# Editing a minibinder against the KH domain of Ribonuclease Y

The target is the KH domain of Ribonuclease Y from Helicobacter acinonychis.

Target sequence: FTNRIALPCSEYIGRVIGKDGKNIEAFKKISGVDIEFSEGDKELCLSSFNIFRREVASETLKILIEDGRIQPNRIEEVYHRV

Starting binder: SPSLETAMWKAALEGDKAKMDAIIDALPEGFDKKQYRYGLIAFRAEAREVEKAGREPTPEDIEKGLSFFPDNPEQKEILLEIAEQYANQ

Backbone model:
Amino acid sequence: FTNRIALPCSEYIGRVIGKDGKNIEAFKKISGVDIEFSEGDKELCLSSFNIFRREVASETLKILIEDGRIQPNRIEEVYHRV
Amino acid sequence: SPSLETAMWKAALEGDKAKMDAIIDALPEGFDKKQYRYGLIAFRAEAREVEKAGREPTPEDIEKGLSFFPDNPEQKEILLEIAEQYANQ
């Protein structure tokens, strides 16, 4: 039960994780999904048994990647909009 | 330590998932191993970006890579020492 999201480039790995892991920690807490990274650094996998949470988290992350602003406050803002 | 940081950078470039997992598994009790795993993934991604650009890493590149780990200097030093051990394998 995973959704795969392609990253534009491996630079986004660092942006998703964030300094001290702040961004990825916030994303996991807000969305309720788990994240795994591919070995090639080209995509990530969102996993949850809850299809609704997985789809909302996927859409949230896609917007954040397009926006280029991945921060705890922005994550919460986008999540609630979706 | 600059020499340990450089050794970890090299290990990250050459390391596969198994070596990264071994480094994380060797961390002492009390580490947030999931967060350190995320940090190591981001560190490797940074190192690969620099290698793909065809240039040598600067101290700034290495500092950026290390910034993805939890903000705990003592734990970072332990991580670097462990990573050096696996770089020699």

All structures and effects described here come from a prediction model, not from measurement, and may not reflect real binding.

## Y to L at position 38

Once Y to L at position 38 is introduced, the binder is predicted to bind more weakly. Y38, on the binder's third helix, packs against target I17, I24, K28 and F37 and hydrogen-bonds to K28 and the backbone of I35. Leucine has neither the broad ring nor the hydroxyl, which may be why the mutant cannot be placed confidently. The starting design remains the template, the best design so far.

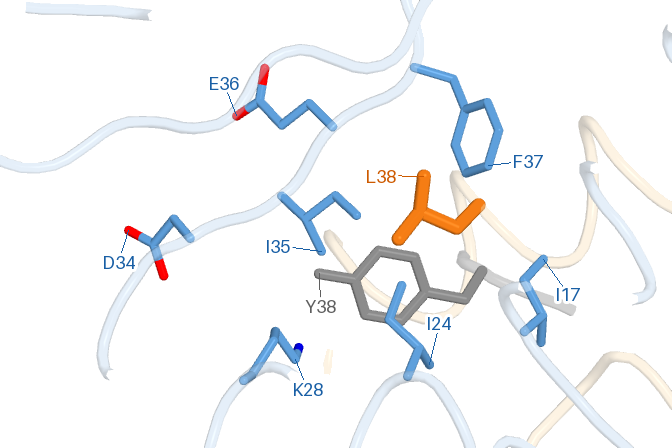
Y to L at position 38 near target I17, I24, K28 and F37, with the old side chain gray, the new one orange and target residues blue. Only one of the repeated predictions is pictured each time, with dashes for its possible hydrogen bonds; the text follows the consensus of the predictions, so the two can differ.

## D to F at position 71

The mutant with D to F at position 71 is predicted to perform far worse than the template. Binder D71 lies in a loop, against target D20. Although the edit removes a pairing of like charges, no reliable complex emerges. A bulky, nonpolar ring may suit this polar spot poorly.

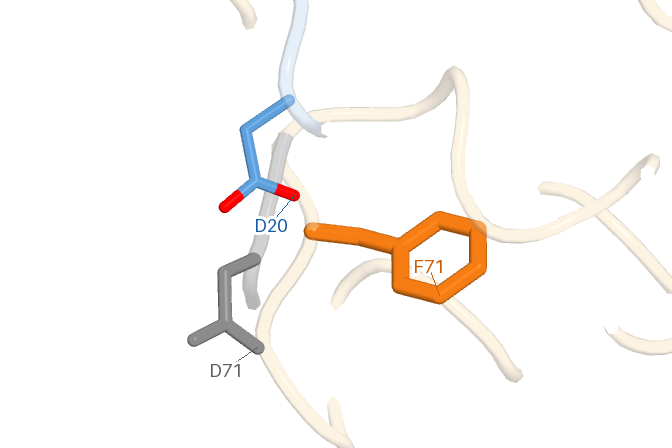
D to F at position 71, overlaid on the template's pose beside target D20.

## F to Y at position 68

In the model, F to Y at position 68 appears beneficial to binding. Both rings, on the binder's fourth helix, pack against target G14, I17 and G18, where the glycines leave room for a flat side chain. The mutant adds a hydrogen bond to target G21. This runs backbone to backbone, so the new hydroxyl may help only indirectly. The edit joins the template.

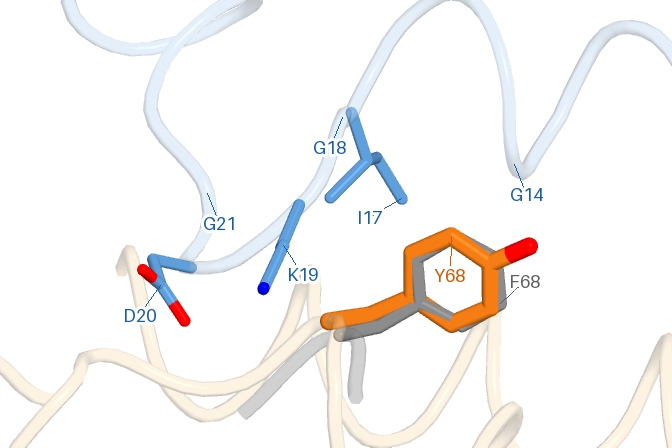
F to Y at position 68, with target G14, I17, G18 and G21.

## E to K at position 49

With E to K at position 49, predicted affinity increases. On the binder's third helix, E49 hydrogen-bonds to target S10, whereas K49 only grazes target E11. Replacing a negative charge with a positive one near that glutamate plausibly outweighs the lost bond. This edit is also carried forward.

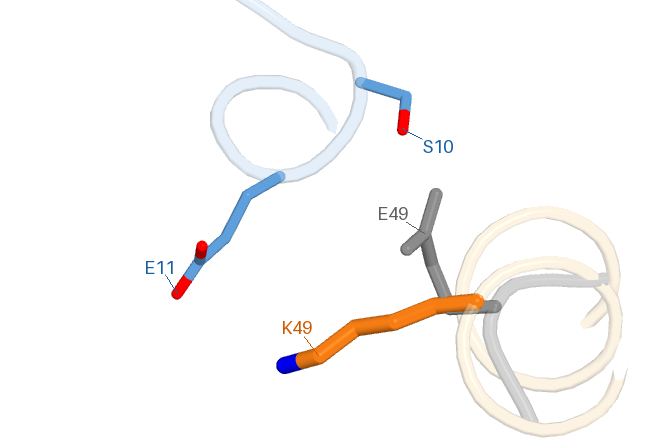
E to K at position 49, with target S10 and E11.

## R to L at position 44, A to L at 45, R to F at 48

With R to L at position 44, A to L at 45 and R to F at 48, the predicted interface is far worse than the template's. Along the binder's third helix, R44 forms a salt bridge with target D41, R48 brushes the same residue, and A45 packs on target I13. The mutant's placement is uncertain. Lost charge pairing and crowding at I13 are both possible causes.

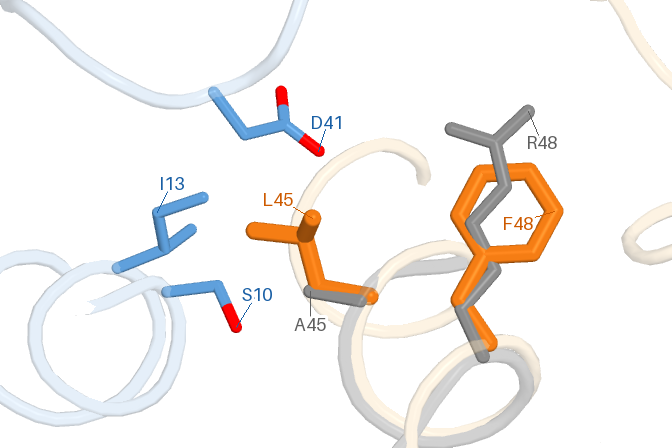
A to L at position 45 and R to F at 48, overlaid on the template's pose near target I13 and D41.

## A to F at position 45, Y to N at 68, D to H at 71

Once A to F at position 45, Y to N at 68 and D to H at 71 are introduced, the binder is expected to be much weaker. The edits add bulk against target I13, remove the ring covering target G14, I17 and G18, and change the neighbor of target D20. The model settles on no arrangement, and the blame cannot be assigned to one edit.

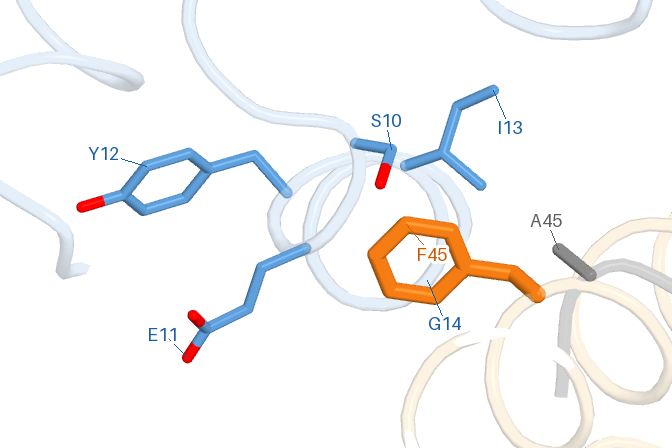
A to F at position 45, with target S10, I13 and G14.

## Y to D at position 68

The mutant with Y to D at position 68 performs far worse than the template in prediction. It has no dependable docked structure. Aspartate probably fails to cover target G14, I17 and G18 as the ring does, and burying its charge there would be costly.

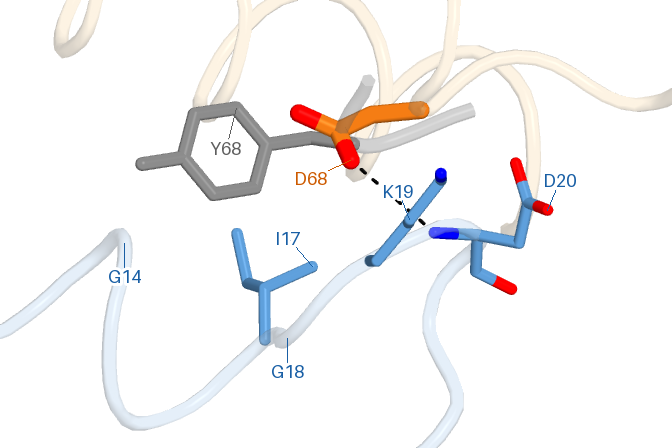
Y to D at position 68, with target G14, I17 and G18.

## Q to R at position 35, R to Y at 44, Y to D at 68

Together, Q to R at position 35, R to Y at 44 and Y to D at 68 appear highly detrimental to predicted binding. In the template, Q35 on the third helix hydrogen-bonds to the backbone of target G21, and R44 pairs with target D41. The mutant cannot be docked confidently, but the edit at 68 does that alone, so we learn little about the other two.

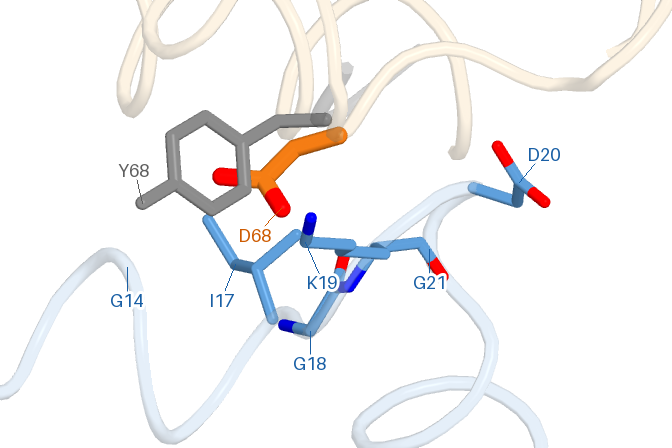
Y to D at position 68, overlaid on the template's pose near target G14, I17 and G18.

## E to K at position 63

With E to K at position 63, computed affinity is roughly maintained. Neither side chain, on the binder's fourth helix, makes steady contact with the target, which probably explains why a charge reversal matters so little. Binder K17 gains packing on target E39 without evident benefit, and the template stays unchanged.

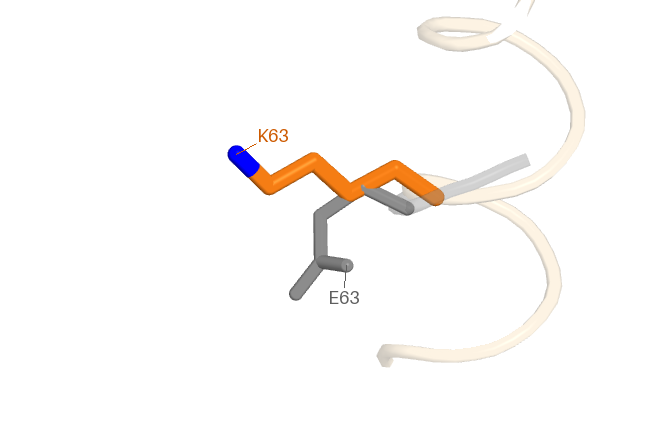
E to K at position 63, with no target residue close enough to draw.

## Q to K at position 35

For Q to K at position 35, the predicted interface is worse than the template's. Lysine gives up the hydrogen bond to the backbone of target G21 and hardly reaches target E25. Binder A42 gains packing on target I17, and R44 and R48 engage target E39, but binder Y68 loses I17 and D71 leaves target D20. The new contacts apparently do not compensate.

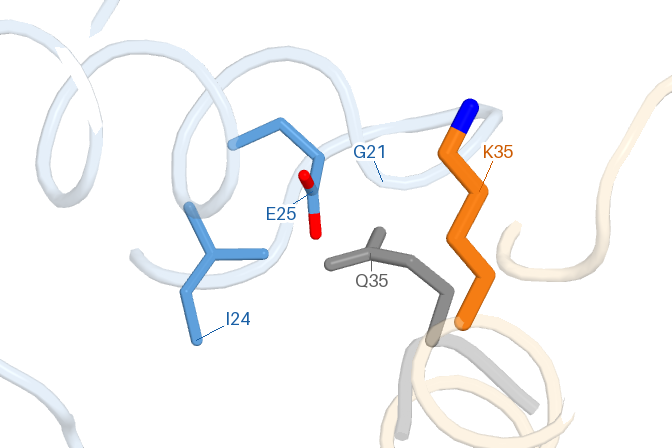
Q to K at position 35, with target G21, I24 and E25.

## Y to K at position 68, F to Y at 69, D to I at 71

Once Y to K at position 68, F to Y at 69 and D to I at 71 are introduced, predicted binding becomes much weaker. Binder F69, in a loop, only skims target D20 and G21, while Y68 and D71 make firmer contacts. The mutant's position on the target is unresolved. Losing the ring at 68 is a plausible cause, though the edits are not separated.

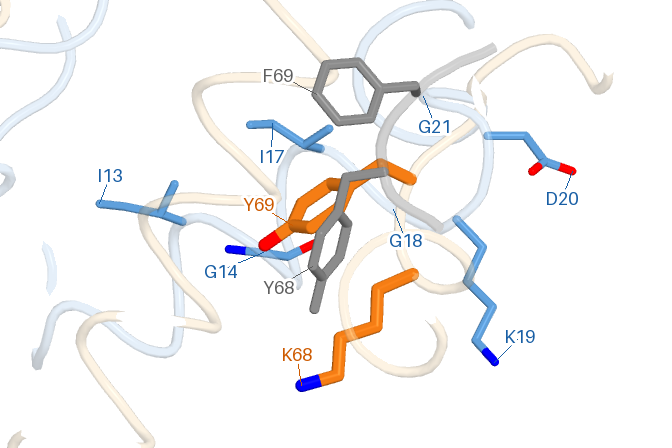
Y to K at position 68 and F to Y at 69, overlaid on the template's pose near target I17, G18, D20 and G21.

## Q to R at position 35, I to L at 41, A to G at 42

The mutant with Q to R at position 35, I to L at 41 and A to G at 42 is predicted to perform far worse than the template. Binder R35 bonds to the backbone of target D20 instead of G21 and packs on target E25. Binder L41 keeps isoleucine's packing on target F37, and G42, like alanine, barely meets target I13 and I17. Binder D71 loses its packing on D20. These modest changes do not explain so large a drop, although glycine may destabilize the third helix.

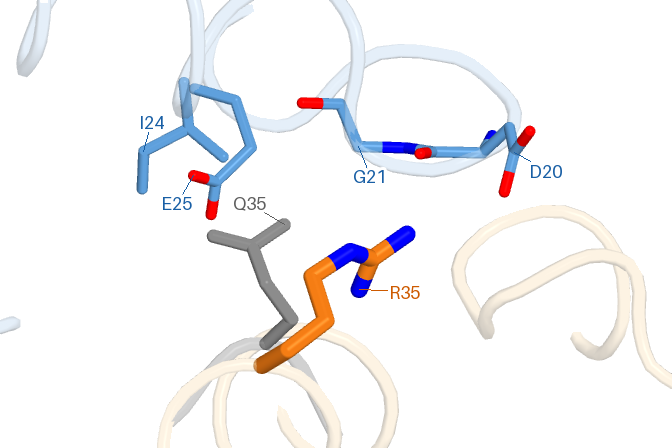
Q to R at position 35, with target D20, G21 and E25.

## A to W at position 42

A to W at position 42 appears very detrimental to modelled binding. Binder A42 lightly touches target I13, G14 and I17, which might suggest space to fill. Yet the mutant yields no trustworthy complex, so the gap is probably too small for tryptophan.

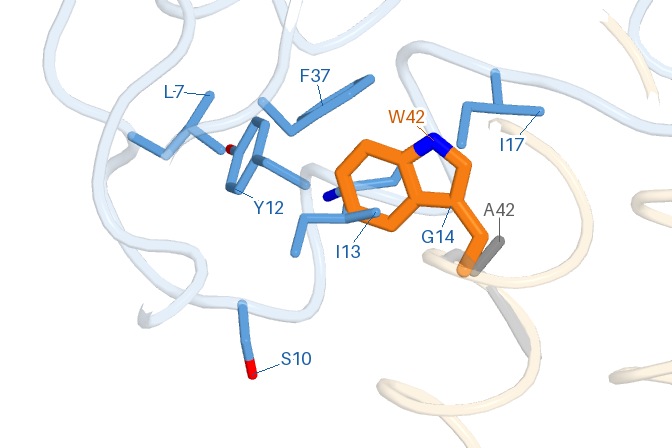
A to W at position 42, overlaid on the template's pose near target I13, G14 and I17.

## Q to R at position 35

With Q to R at position 35 alone, expected affinity decreases. Arginine again trades the backbone of target G21 for that of D20 and packs on target E25. Binder K17, S67 and D71 gain contacts, but Y68 loses target I17, as it does with lysine at 35, and D71 stops packing on D20. The drop is smaller than with the edits at 41 and 42 included, suggesting that at least one of them adds a cost.

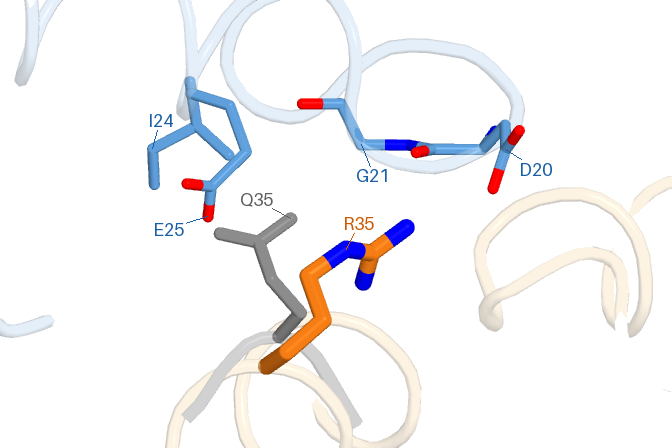
Q to R at position 35, with target D20, G21, I24 and E25.

## A to G at position 45, Y to F at 68, D to E at 71

With A to G at position 45, Y to F at 68 and D to E at 71, the computed interface is far worse than the template's. Binder G45 loses alanine's packing on target I13. Binder F68 still covers target G14, I17 and G18, but reverses an earlier gain. Binder E71 stays near the like charge of target D20 without packing on it. Several conservative edits may add up to a large loss.

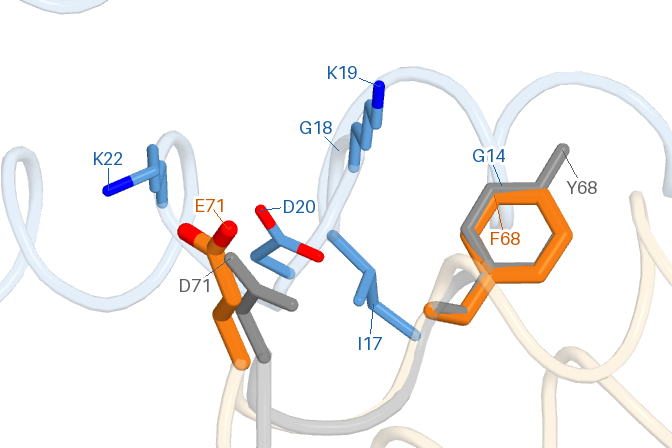
Y to F at position 68 and D to E at 71, with target G14, I17, G18 and D20.

## Y to S at position 38

Once Y to S at position 38 is introduced, the binder is predicted to be much weaker, and its placement becomes unreliable. Serine keeps a hydroxyl but is probably too short to reach tyrosine's hydrogen-bond partners, target K28 and the I35 backbone, or to cover target I17, I24 and F37.

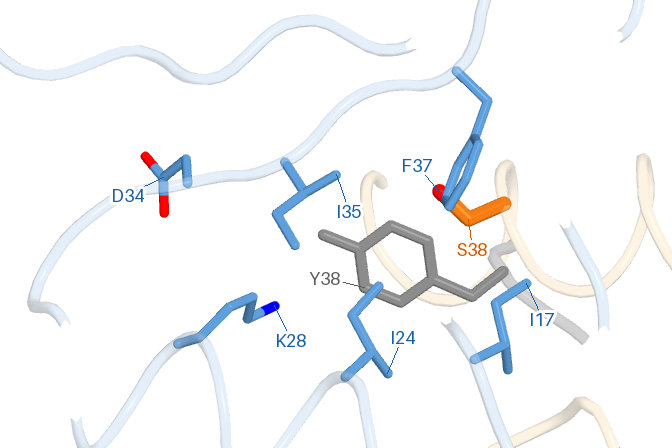
Y to S at position 38, with target I17, I24, K28, I35 and F37.

## M to L at position 8, G to S at 30, Q to H at 35

The mutant with M to L at position 8, G to S at 30 and Q to H at 35 is expected to perform worse than the template. Binder positions 8, in the first helix, and 30, in a loop, make no steady target contact before or after. Binder H35 packs on target D20 and G21 and bonds to the backbone of D20 instead of G21. Binder K17 and A42 gain contacts, while Y68 loses target I17 and D71 leaves D20. The resemblance to the single edits at 35 points toward histidine, without isolating it.

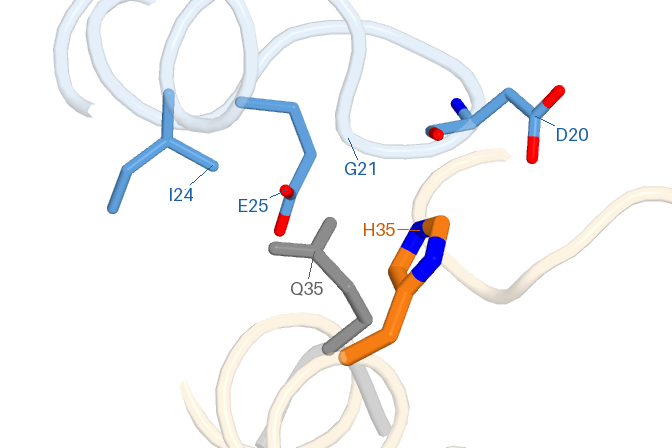
Q to H at position 35, with target D20, G21 and E25.

## T to E at position 6, A to V at 12, R to D at 48

Together, T to E at position 6, A to V at 12 and R to D at 48 appear beneficial to predicted binding. Binder positions 6 and 12, in the first helix, still make no steady target contact, and D48 lacks arginine's faint contact with target D41. Binder I41 now packs on D41, while R44 loses its salt bridge to it. The contacts do not clearly explain the gain, and no single edit can be credited. All three enter the template.

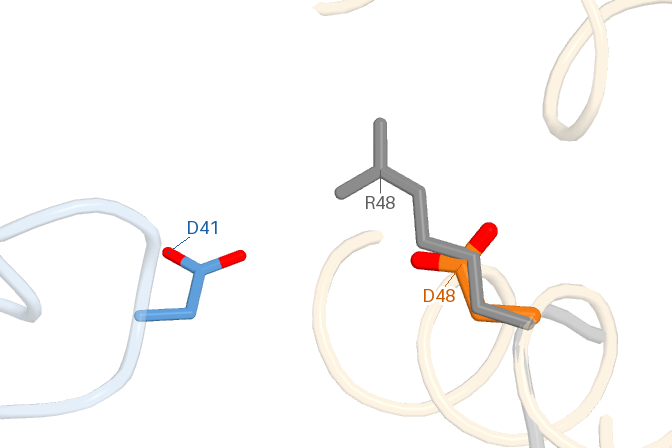
R to D at position 48, with target D41.

## Y to L at position 38, in the updated template

With Y to L at position 38 in this template, predicted affinity decreases sharply. Binder L38 packs on target I17, I35 and F37 but loses I24, K28 and both of tyrosine's hydrogen bonds. Binder D32 gains a salt bridge to target K28, and K34 packs on target E36. However, binder Q35 loses its bond to target G21, A45 its packing on I13, and K49 the salt bridge it makes with E11 in this template. Tyrosine thus seems to hold the wider interface in place.

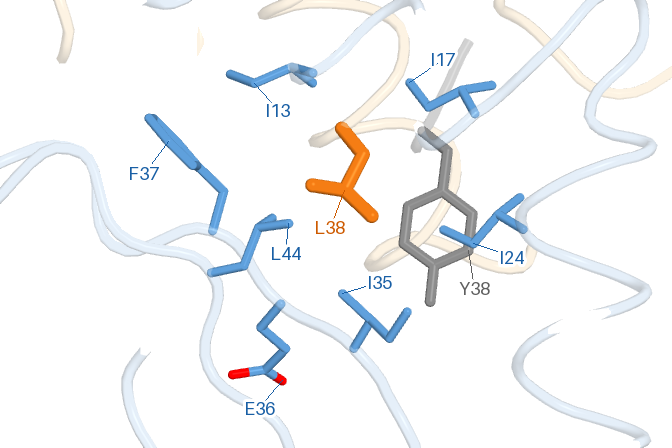
Y to L at position 38, with target I17, I24, I35 and F37.

## What the target wants from a binder

The best design carries T to E at position 6, A to V at 12, R to D at 48, E to K at 49 and F to Y at 68. It is predicted to bind far better than the starting design, with a confidently modelled interface.

Final binder: SPSLEEAMWKAVLEGDKAKMDAIIDALPEGFDKKQYRYGLIAFRAEADKVEKAGREPTPEDIEKGLSYFPDNPEQKEILLEIAEQYANQ

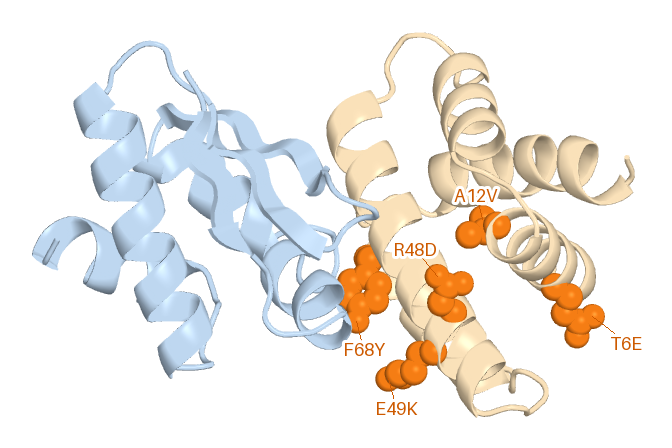
The final complex, with the target pale blue, the binder pale orange and side chains that differ from the start as orange spheres.

The predictions favor two tyrosines on the binder. Y38 combines packing around target I17, I24, I35 and F37 with hydrogen bonds to K28 and the I35 backbone. Y68 covers target G14, I17 and G18. Between the tyrosines' contact patches, glutamine at binder position 35 bonds to the backbone of target G21 and fares better than lysine or arginine.

They also favor lysine at binder position 49, facing target E11, and keeping alanine at 42 and 45 near target I13, although 45 is only edited in combination. Binder K34 pairs with target D34 and E36, I41 packs on target F37 and D41, and S67 makes a backbone bond with target D20, but none is tested alone.

The predictions argue against smaller side chains at 38 or 68, tryptophan at 42, and replacing binder D71. Despite its like charge beside target D20, every mutant that changes D71 fares far worse, though only phenylalanine is tested on its own.